# Substitutions in a minibinder against Thioredoxin-like 4A

A phenylalanine in a loop of Thioredoxin-like 4A marks the site studied here. On one side of it lies a hydrophobic surface built from a helix and several strands, and on the other a largely acidic loop. The binder, 81 residues long, meets this site with its first and third helices. All structures and outcomes below are computed predictions, untested by experiment.

Target sequence: KMSYMLPHLHNGWQVDQAILSEEDRVVVIRFGHDWDPTCMKMDEVLYSIAEKVKNFAVIYLVDITEVPDFNKMYELYDPCTVMFFFRYVILKLLFKRNIVVEV

Starting binder sequence: DEEVERIQIIIRRKIKKYKRLMRKAMEAEGDEELEEEIEEVREELLEAAQELEAELEAQGEDSPEHQFFLFIVRMLIAALQ

Here is the predicted structure of the unmutated complex.
């Protein structure tokens, strides 16, 4: 299972820090569950591409039950959501919205 | 692959510069020279992202990995426009 090969974030603070601390790369976060079939297929793709995109993107996984902080805000109602964060602009996903504007 | 990697390194460098300038702008309200510099870097970053998109499209690969890479680049382009 490729999900174990990608870094996980375990609380809202870690998610915030991952987004804020990345100075030179786009932050990609998959919200869902490692056991969900749709997430498993996505995680295979994410793992296979992680090295190819490492110079401008970093990939994290988040369990939406363990970290419910963003579910309402980002409308994480699908079993698998991939969001893109780029701090100085608001990024929107094909399937979900990204919110990068910080106070 | 070599060209893709080269463009990615340029993009990373420009993202770092863009983020640094945006943080400065939050602290220096109304600095027109800073705002002009931000706009210049935004345009340069957009051009680099569009170059990467073109290179990936020219490779013509149909794999899910390639398509997701292209998707990430297109999201960056959309965010910069």
């Amino acid at each position: 299972k490729m999900s174990y090969m990608l870094p996980h974030l375990h609380n809202g603070w870690q998610v915030d820090q991952a987004i804020l601390s990345e100075e030179d790369r786009v932050v990609v976060i998959r919200f869902g569950h490692d056991w969900d079939p749709t997430c498993m297929k996505m995680d295979e793709v994410l793992y296979s591409i992680a090295e190819k995109v490492k110079n401008f993107a970093v990939i994290y996984l988040v369990d939406i039950t363990e970290v419910p902080d963003f579910n309402k805000m980002y409308e994480l109602y699908d079993p698998c959501t991939v969001m893109f964060f780029f701090r100085y602009v608001i990024l929107k996903l094909l399937f979900k919205r990204n919110i990068v504007v910080e106070v | 692959d070599e060209e893709v990697e080269r463009i990615q390194i340029i993009i990373r460098r420009k993202i770092k510069k863009y983020k640094r300038l945006m943080r400065k702008a939050m602290e220096a309200e109304g600095d027109e020279e800073l705002e002009e510099e931000i706009e210049e870097v935004r345009e340069e970053l957009l051009e680099a992202a569009q170059e990467l998109e073109a290179e990936l499209e020219a490779q013509g690969e149909d794999s899910p990995e390639h398509q997701f890479f292209l998707f990430i680049v297109r999201m960056l382009i959309a965010a910069l426009q």

Each round makes substitutions in the binder and compares the result with the parent, the best design up to that point.

## Round 1

The Arg12Asn + Pro64Ile + Glu65Trp + Met75Ile change seems to hurt predicted binding badly. In the parent, Arg12 forms a salt bridge with target Asp24, Pro64 grazes target Val45, Glu65 hydrogen-bonds to target Ser48, and Met75 rests on target Phe84. The variant cannot be placed reliably on the target, and no single substitution can be blamed.

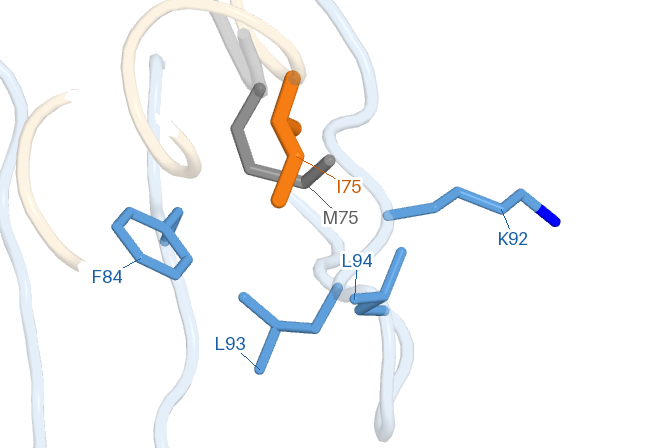
Met75Ile near target Phe84 and Leu93, overlaid on the parent's pose, with the old side chain gray, the new one orange and target residues blue. Only one of the repeated predictions is pictured each time, with dashes for its possible hydrogen bonds; the discussion ignores those that don't recur across predictions.

## Round 2

With Gln8Asn + Ile15Ala + Lys19Arg + Met22Arg included, the binder is predicted to outbind the parent by a wide margin. The pose shifts. On helix 1, Asn8 keeps the hydrogen bond to the backbone of target Lys52, while position 15 moves from target Asp24 and Phe86 to Asn55 and Phe56. Position 19 gives up a hydrogen bond to the backbone of target Glu22 and lies against target Arg25, despite their like charges.

Met22 touched target Tyr88, whereas Arg22 forms salt bridges with Glu23 and Asp24 in the acidic loop. The binder's Arg12 leaves that loop to bond with target Glu51 and Asn55. Better charge pairing and a closer fit around alanine may both contribute, but the effects are not separable. All four substitutions are carried forward.

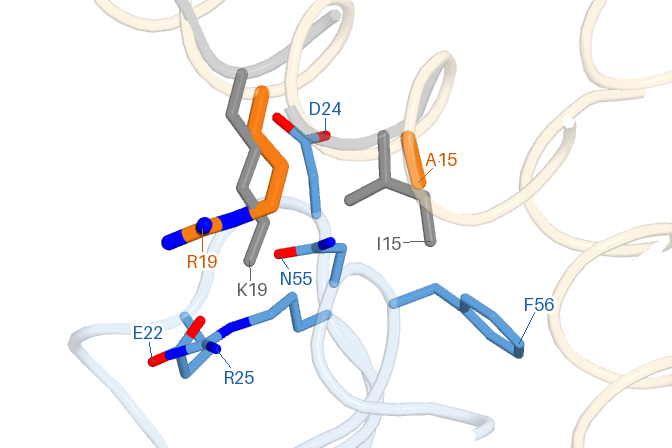
Lys19Arg and Ile15Ala near target Asp24, Arg25, Asn55 and Phe56, with the old binder overlaid on the new pose.

## Round 3

With Glu65Asn in place, predicted binding is much weaker than for the parent. Glu65, on helix 3, lies against target Val45. The shorter, neutral asparagine hydrogen-bonds to target Ser48 instead, and the binder's Pro64 also loses touch with Val45. These small changes do not readily explain so large a drop.

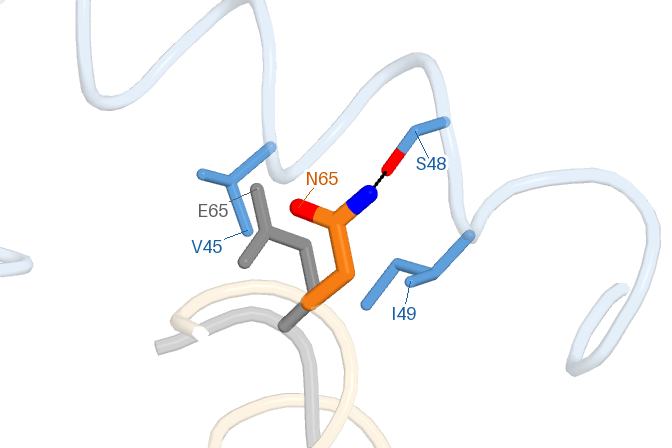
Glu65Asn beside target Val45, Ser48 and Ile49.

## Round 4

The complex bearing Ala15Gln is likely much looser than the parent's in the model. Ala15 sits against target Asn55 and Phe56. Glutamine keeps the Phe56 contact and adds hydrogen bonds to the backbone at target Asp24 and Asn55, but the binder's Arg12 loses its bonds to Glu51 and Asn55. A small side chain probably lets helix 1 seat better against this loop.

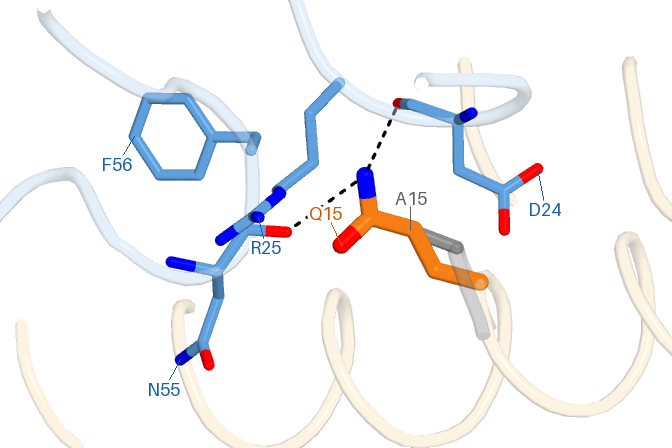
Ala15Gln near target Asp24, Asn55 and Phe56, with the old binder overlaid on the new pose.

## Round 5

Met26Arg is evaluated next, and the result is a tighter predicted binder than the parent. Met26, on helix 1, has no persistent contact with the target. Arginine reaches the acidic loop and forms salt bridges with target Glu23 and Asp24, which plausibly accounts for the gain, even though the binder's Arg12 lets go of target Glu51. Arg26 is carried forward.

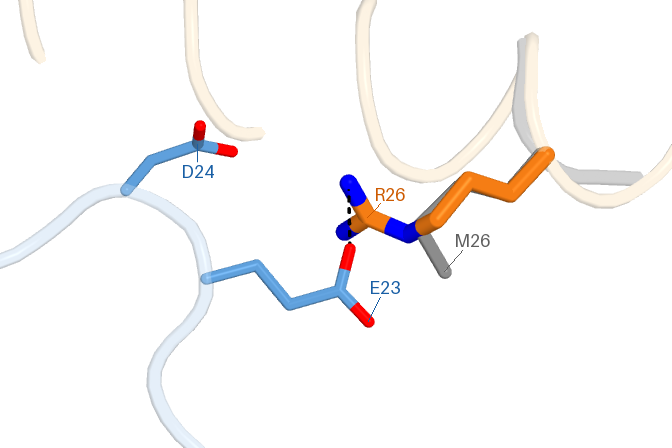
Met26Arg beside target Glu23 and Asp24.

## Round 6

For Ala79Trp, the predicted effect on affinity is strongly detrimental. Both side chains touch target Phe86 from the end of helix 3, so the large indole ring finds no new partner. It may be too bulky for the space, although the contacts alone do not show this.

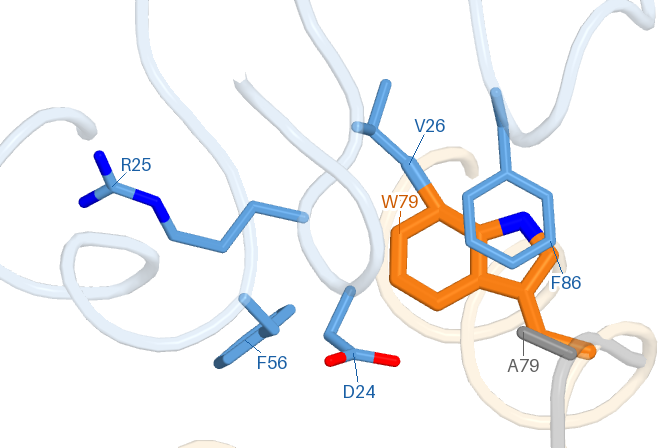
Ala79Trp near target Val26, Phe56 and Phe86.

## Round 7

Arg12Ile + Arg19Trp seems to weaken predicted binding sharply, leaving no dependable pose. The parent's Arg12 contacts target Lys52 and Lys54 and makes a backbone hydrogen bond to Asn55, while Arg19 lies along target Arg25. Hydrophobic replacements may suit these polar loops poorly, even though one removes a pairing of like charges.

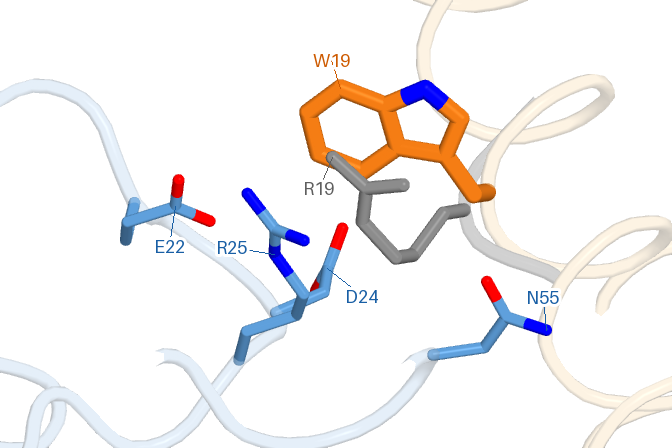
Arg19Trp near target Glu22, Asp24 and Arg25, overlaid on the parent's pose.

## Round 8

Carrying Pro64Glu, the binder is expected to fall far short of the parent. Glutamate touches target Val45, as proline does. Elsewhere, the binder's Arg12 regains target Glu51 and Glu65 hydrogen-bonds to target Ser48, but Asn8 loses its packing against target Lys52 and Arg26 its salt bridge with target Asp24. The added negative charge may disturb the seating of the binder, though the local contacts offer no clear cause.

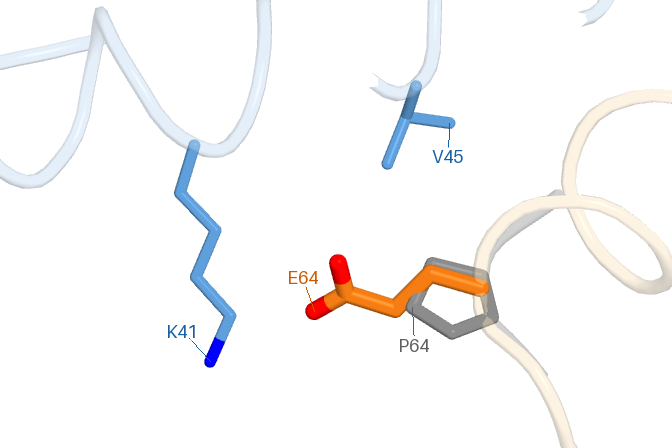
Pro64Glu beside target Lys41 and Val45.

## Round 9

With Arg19Lys + Phe68Leu, modelled binding is much weaker than for the parent. Lys19 leaves target Arg25 and only brushes Asp24. On helix 3, Phe68 reaches target Met42, Val45, Leu46, Val82, Phe84 and Leu93; leucine adds Ile49 but gives up Met42, Val82 and Leu93. The binder's Arg12 also loses its backbone bond to target Asn55, and Ala15 parts from target Phe56. Either substitution could be responsible.

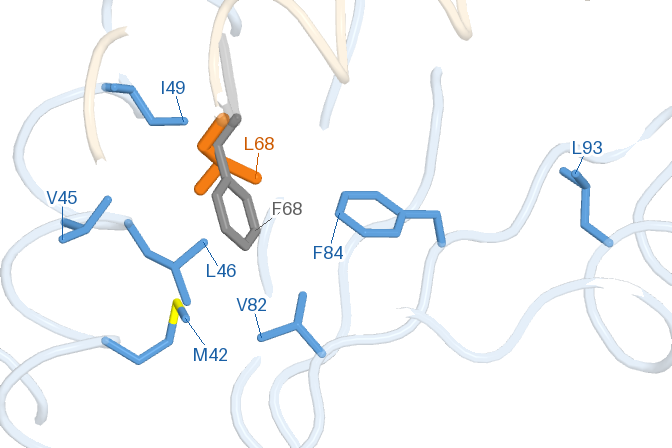
Phe68Leu among target Met42, Val45, Leu46, Ile49 and Phe84.

## Round 10

The complex bearing Arg22Lys + Ile72Glu is predicted to be far looser than the parent's, and its geometry is uncertain. Lysine keeps the charge with which Arg22 pairs with target Asp24. Ile72, however, sits among target Val53, Phe56 and Phe84, where burying a carboxylate should be costly. Ile72Glu is thus the likelier cause on chemical grounds.

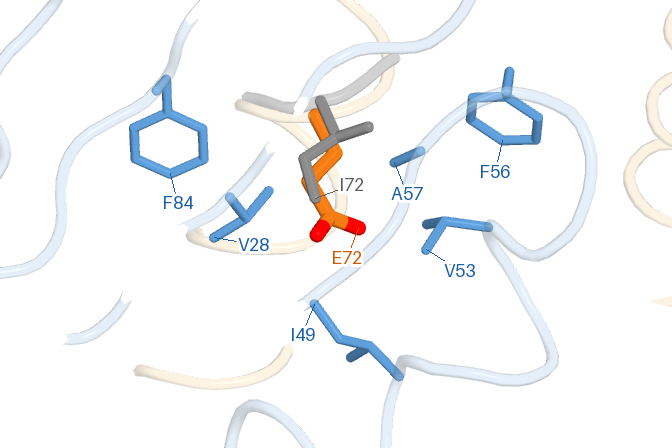
Ile72Glu among target Val53, Phe56 and Phe84, overlaid on the parent's pose.

## Round 11

Leu76Ile is assessed alone, and yields a much looser predicted binder than the parent. Leu76 rests against target Phe56 from helix 3, while the variant has no reliable placement. Isoleucine is equally large and similarly hydrophobic, so shape probably matters here: branching next to the backbone may fit the ring, or the helix, less well.

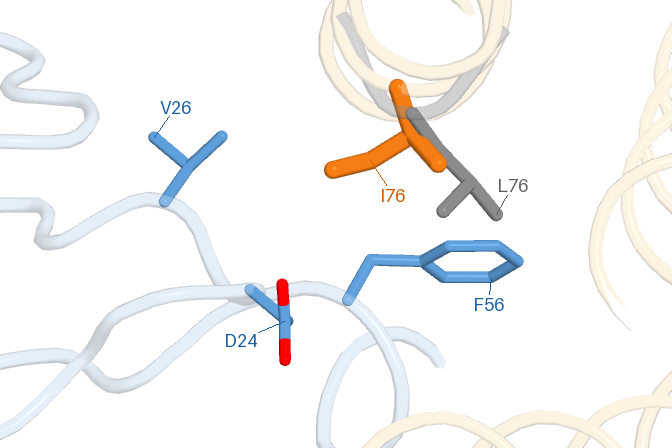
Leu76Ile near target Val26 and Phe56.

## Round 12

For Arg22Phe + Glu65Ala + Val73Ala + Met75Arg, the expected effect on affinity is severely detrimental, and the pose is unresolved. Phenylalanine cannot keep the salt bridge to target Asp24, and alanine shortens the side chain touching target Val45. Val73 has no lasting target contact to lose. Arginine at 75 brings a charge to where methionine meets target Val26, Phe84 and Leu91. Several of these could contribute.

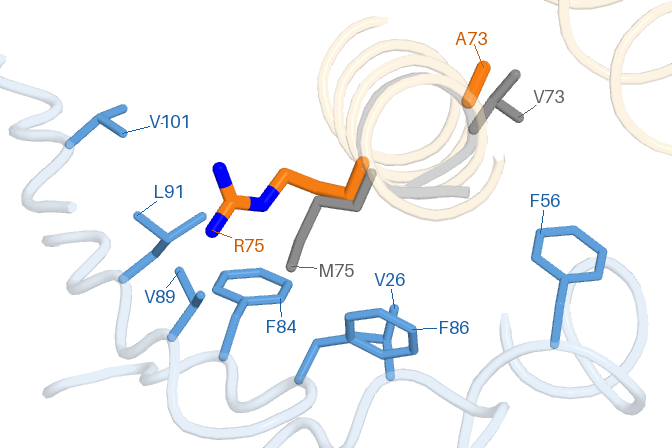
Met75Arg and Val73Ala near target Val26, Phe56, Phe84 and Leu91, overlaid on the parent's pose.

## Round 13

The Ala79Val change seems to do essentially nothing to predicted binding. Valine keeps the contact with target Phe86, while the binder's Pro64, Phe68 and Ile72 lose touch with target Val45, Val82 and Phe84, respectively. Together with round 6, this suggests room for a modest side chain but little reward for one. Ala79 stays.

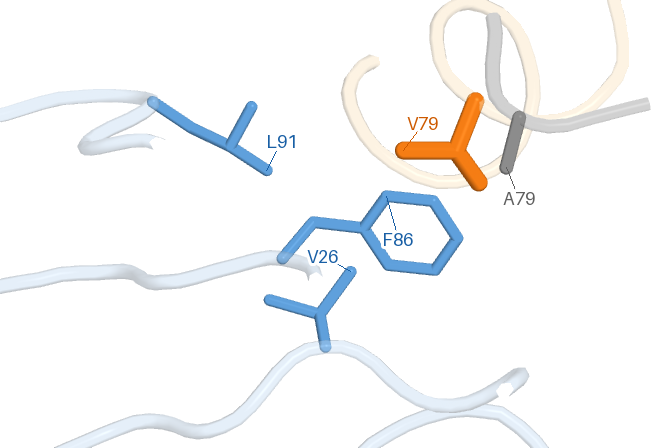
Ala79Val near target Val26, Phe86 and Leu91.

## Round 14

As long as Arg22Trp + Met75Thr is included, the binder is predicted to underperform the parent greatly. No trustworthy pose emerges. Tryptophan removes a positive charge facing target Asp24, and threonine is shorter and more polar than the methionine that reaches target Val26, Phe84 and Leu91. Both are plausible liabilities.

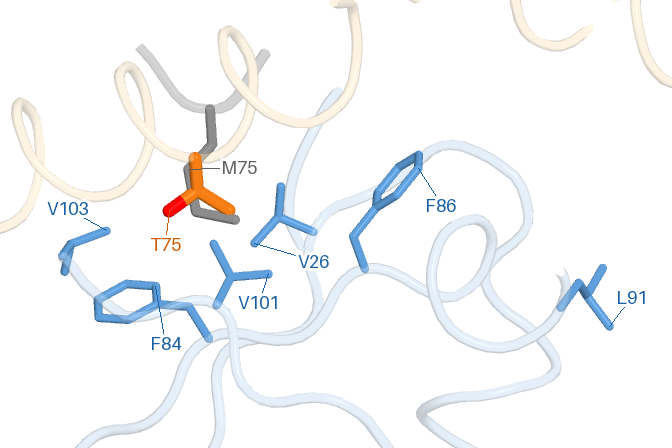
Met75Thr near target Val26, Phe84 and Leu91.

## Round 15

With Arg19Lys + Phe69Leu in place, computed binding is much weaker than for the parent, and the binder's position is uncertain. The parent's Arg19 lies against target Arg25, and Phe69 covers target Lys52 and Val53. Leucine may cover that surface less fully, but Arg19Lys, shared with round 9, is also a suspect.

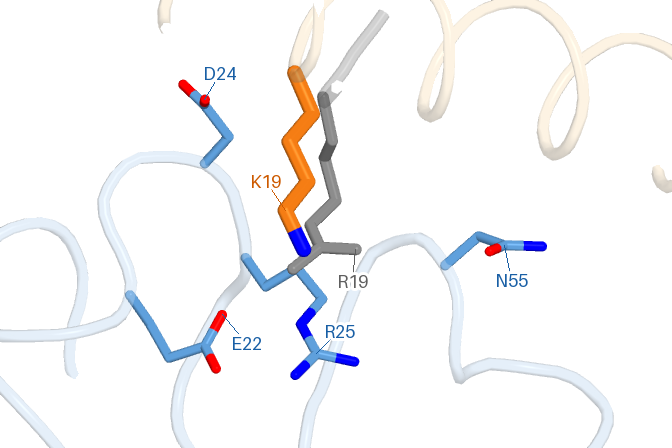
Arg19Lys near target Glu22, Asp24 and Arg25.

## Round 16

The modelled complex bearing Ile72Thr + Val73Gly is likely far looser than the parent's, with no well-defined pose. Threonine brings a hydroxyl and less bulk to the hydrophobic patch of target Val53, Phe56 and Phe84. Val73 makes no regular contact with the target, but glycine there could destabilize helix 3.

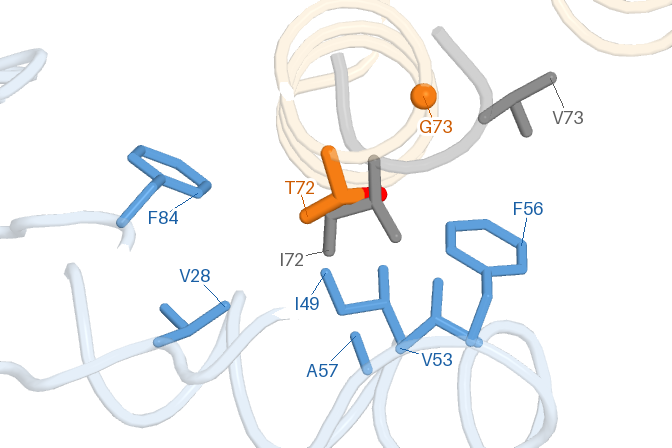
Ile72Thr and Val73Gly near target Val53, Phe56 and Phe84.

## Round 17

Pro64Arg + Phe68Ile is examined next, and gives a tighter predicted binder than the parent. Arg64 keeps the contact with target Val45. Ile68 retains target Met42 and Phe84 and adds Ile49, while giving up Val45, Leu46, Val82 and Leu93. The binder's Glu65 moves from target Val45 to Ile49 and forms a salt bridge with Lys52.

The smaller side chain at 68 may let helix 3 settle differently, but leucine there brought no gain alongside Arg19Lys, and neither new substitution is tested alone. Both are carried forward.

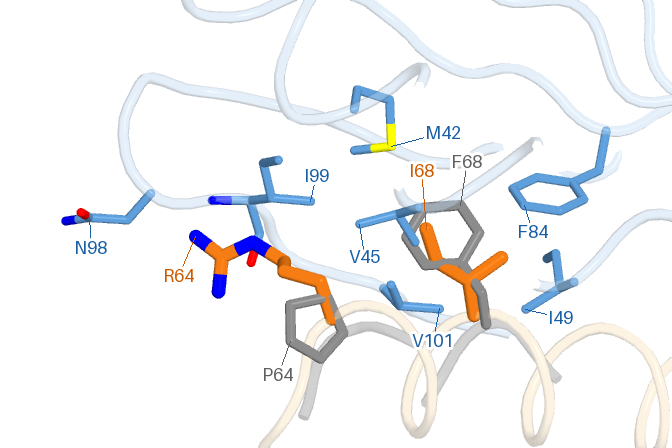
Phe68Ile and Pro64Arg near target Met42, Val45, Ile49 and Phe84.

## Round 18

For Asn8Lys + Arg12His + Arg19Lys + Gln67Ala, the predicted effect on affinity is heavily detrimental, and the variant cannot be positioned with confidence. Lys8 puts a positive charge where asparagine bonds to the backbone of target Lys52. His12 shortens the side chain lying along target Lys54, and Lys19 replaces the arginine against target Arg25. Gln67 has no stable target contact. The individual effects are unresolved.

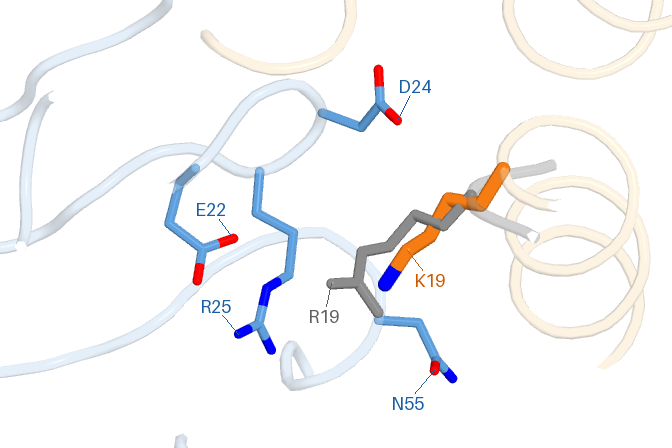
Arg19Lys beside target Glu22, Asp24, Arg25 and Asn55.

## The final design

The best design overall comes from round 17 and carries Gln8Asn + Ile15Ala + Lys19Arg + Met22Arg + Met26Arg + Pro64Arg + Phe68Ile. Its interface is modelled with confidence, and it is predicted to bind far better than the starting design.

Final binder sequence: DEEVERINIIIRRKAKKYRRLRRKAREAEGDEELEEEIEEVREELLEAAQELEAELEAQGEDSREHQIFLFIVRMLIAALQ

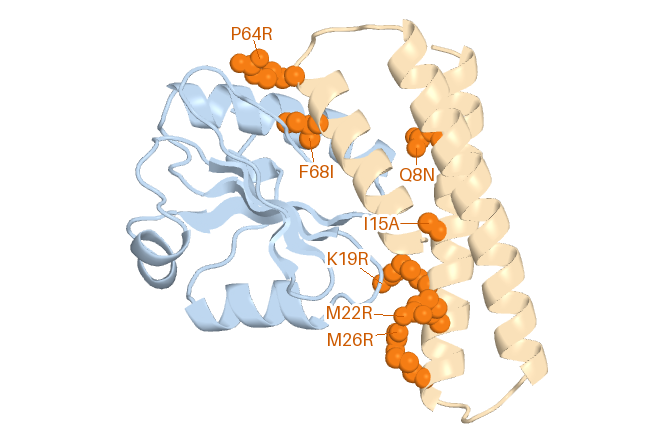
The final complex, with the target pale blue, the binder pale orange and the side chains that differ from the start as orange spheres.

## What the predictions favor

On helix 3, the predictions favor hydrophobic side chains of particular shapes. The binder's Ile68, Phe71, Ile72 and Met75 surround target Phe84, while Phe69 covers target Lys52 and Val53. Leu76 meets target Phe56 and is clearly preferred to isoleucine. Position 79, against target Phe86, accepts alanine or valine. At the helix's near end, Arg64 touches target Val45 and Glu65 pairs with target Lys52.

On helix 1, the predictions favor arginines at 22 and 26 facing the target's acidic Glu23 and Asp24, with position 26 supported by a single substitution. Ile11 and a small Ala15 sit against target Phe56, while Asn8 and Arg12 supply hydrogen bonds to target Lys52 and Asn55. Arg19 persists despite the nearby target Arg25, although it is never varied alone.

The substitutions to avoid are glutamine at 15, glutamate at 64, asparagine at 65, isoleucine at 76 and tryptophan at 79. Polar or charged residues at 72 and 75 and aromatic ones at 22 also appear unfavorable, though only in combinations. An added hydrogen bond is not enough by itself, as Ala15Gln and Glu65Asn both make new ones and both lower predicted binding.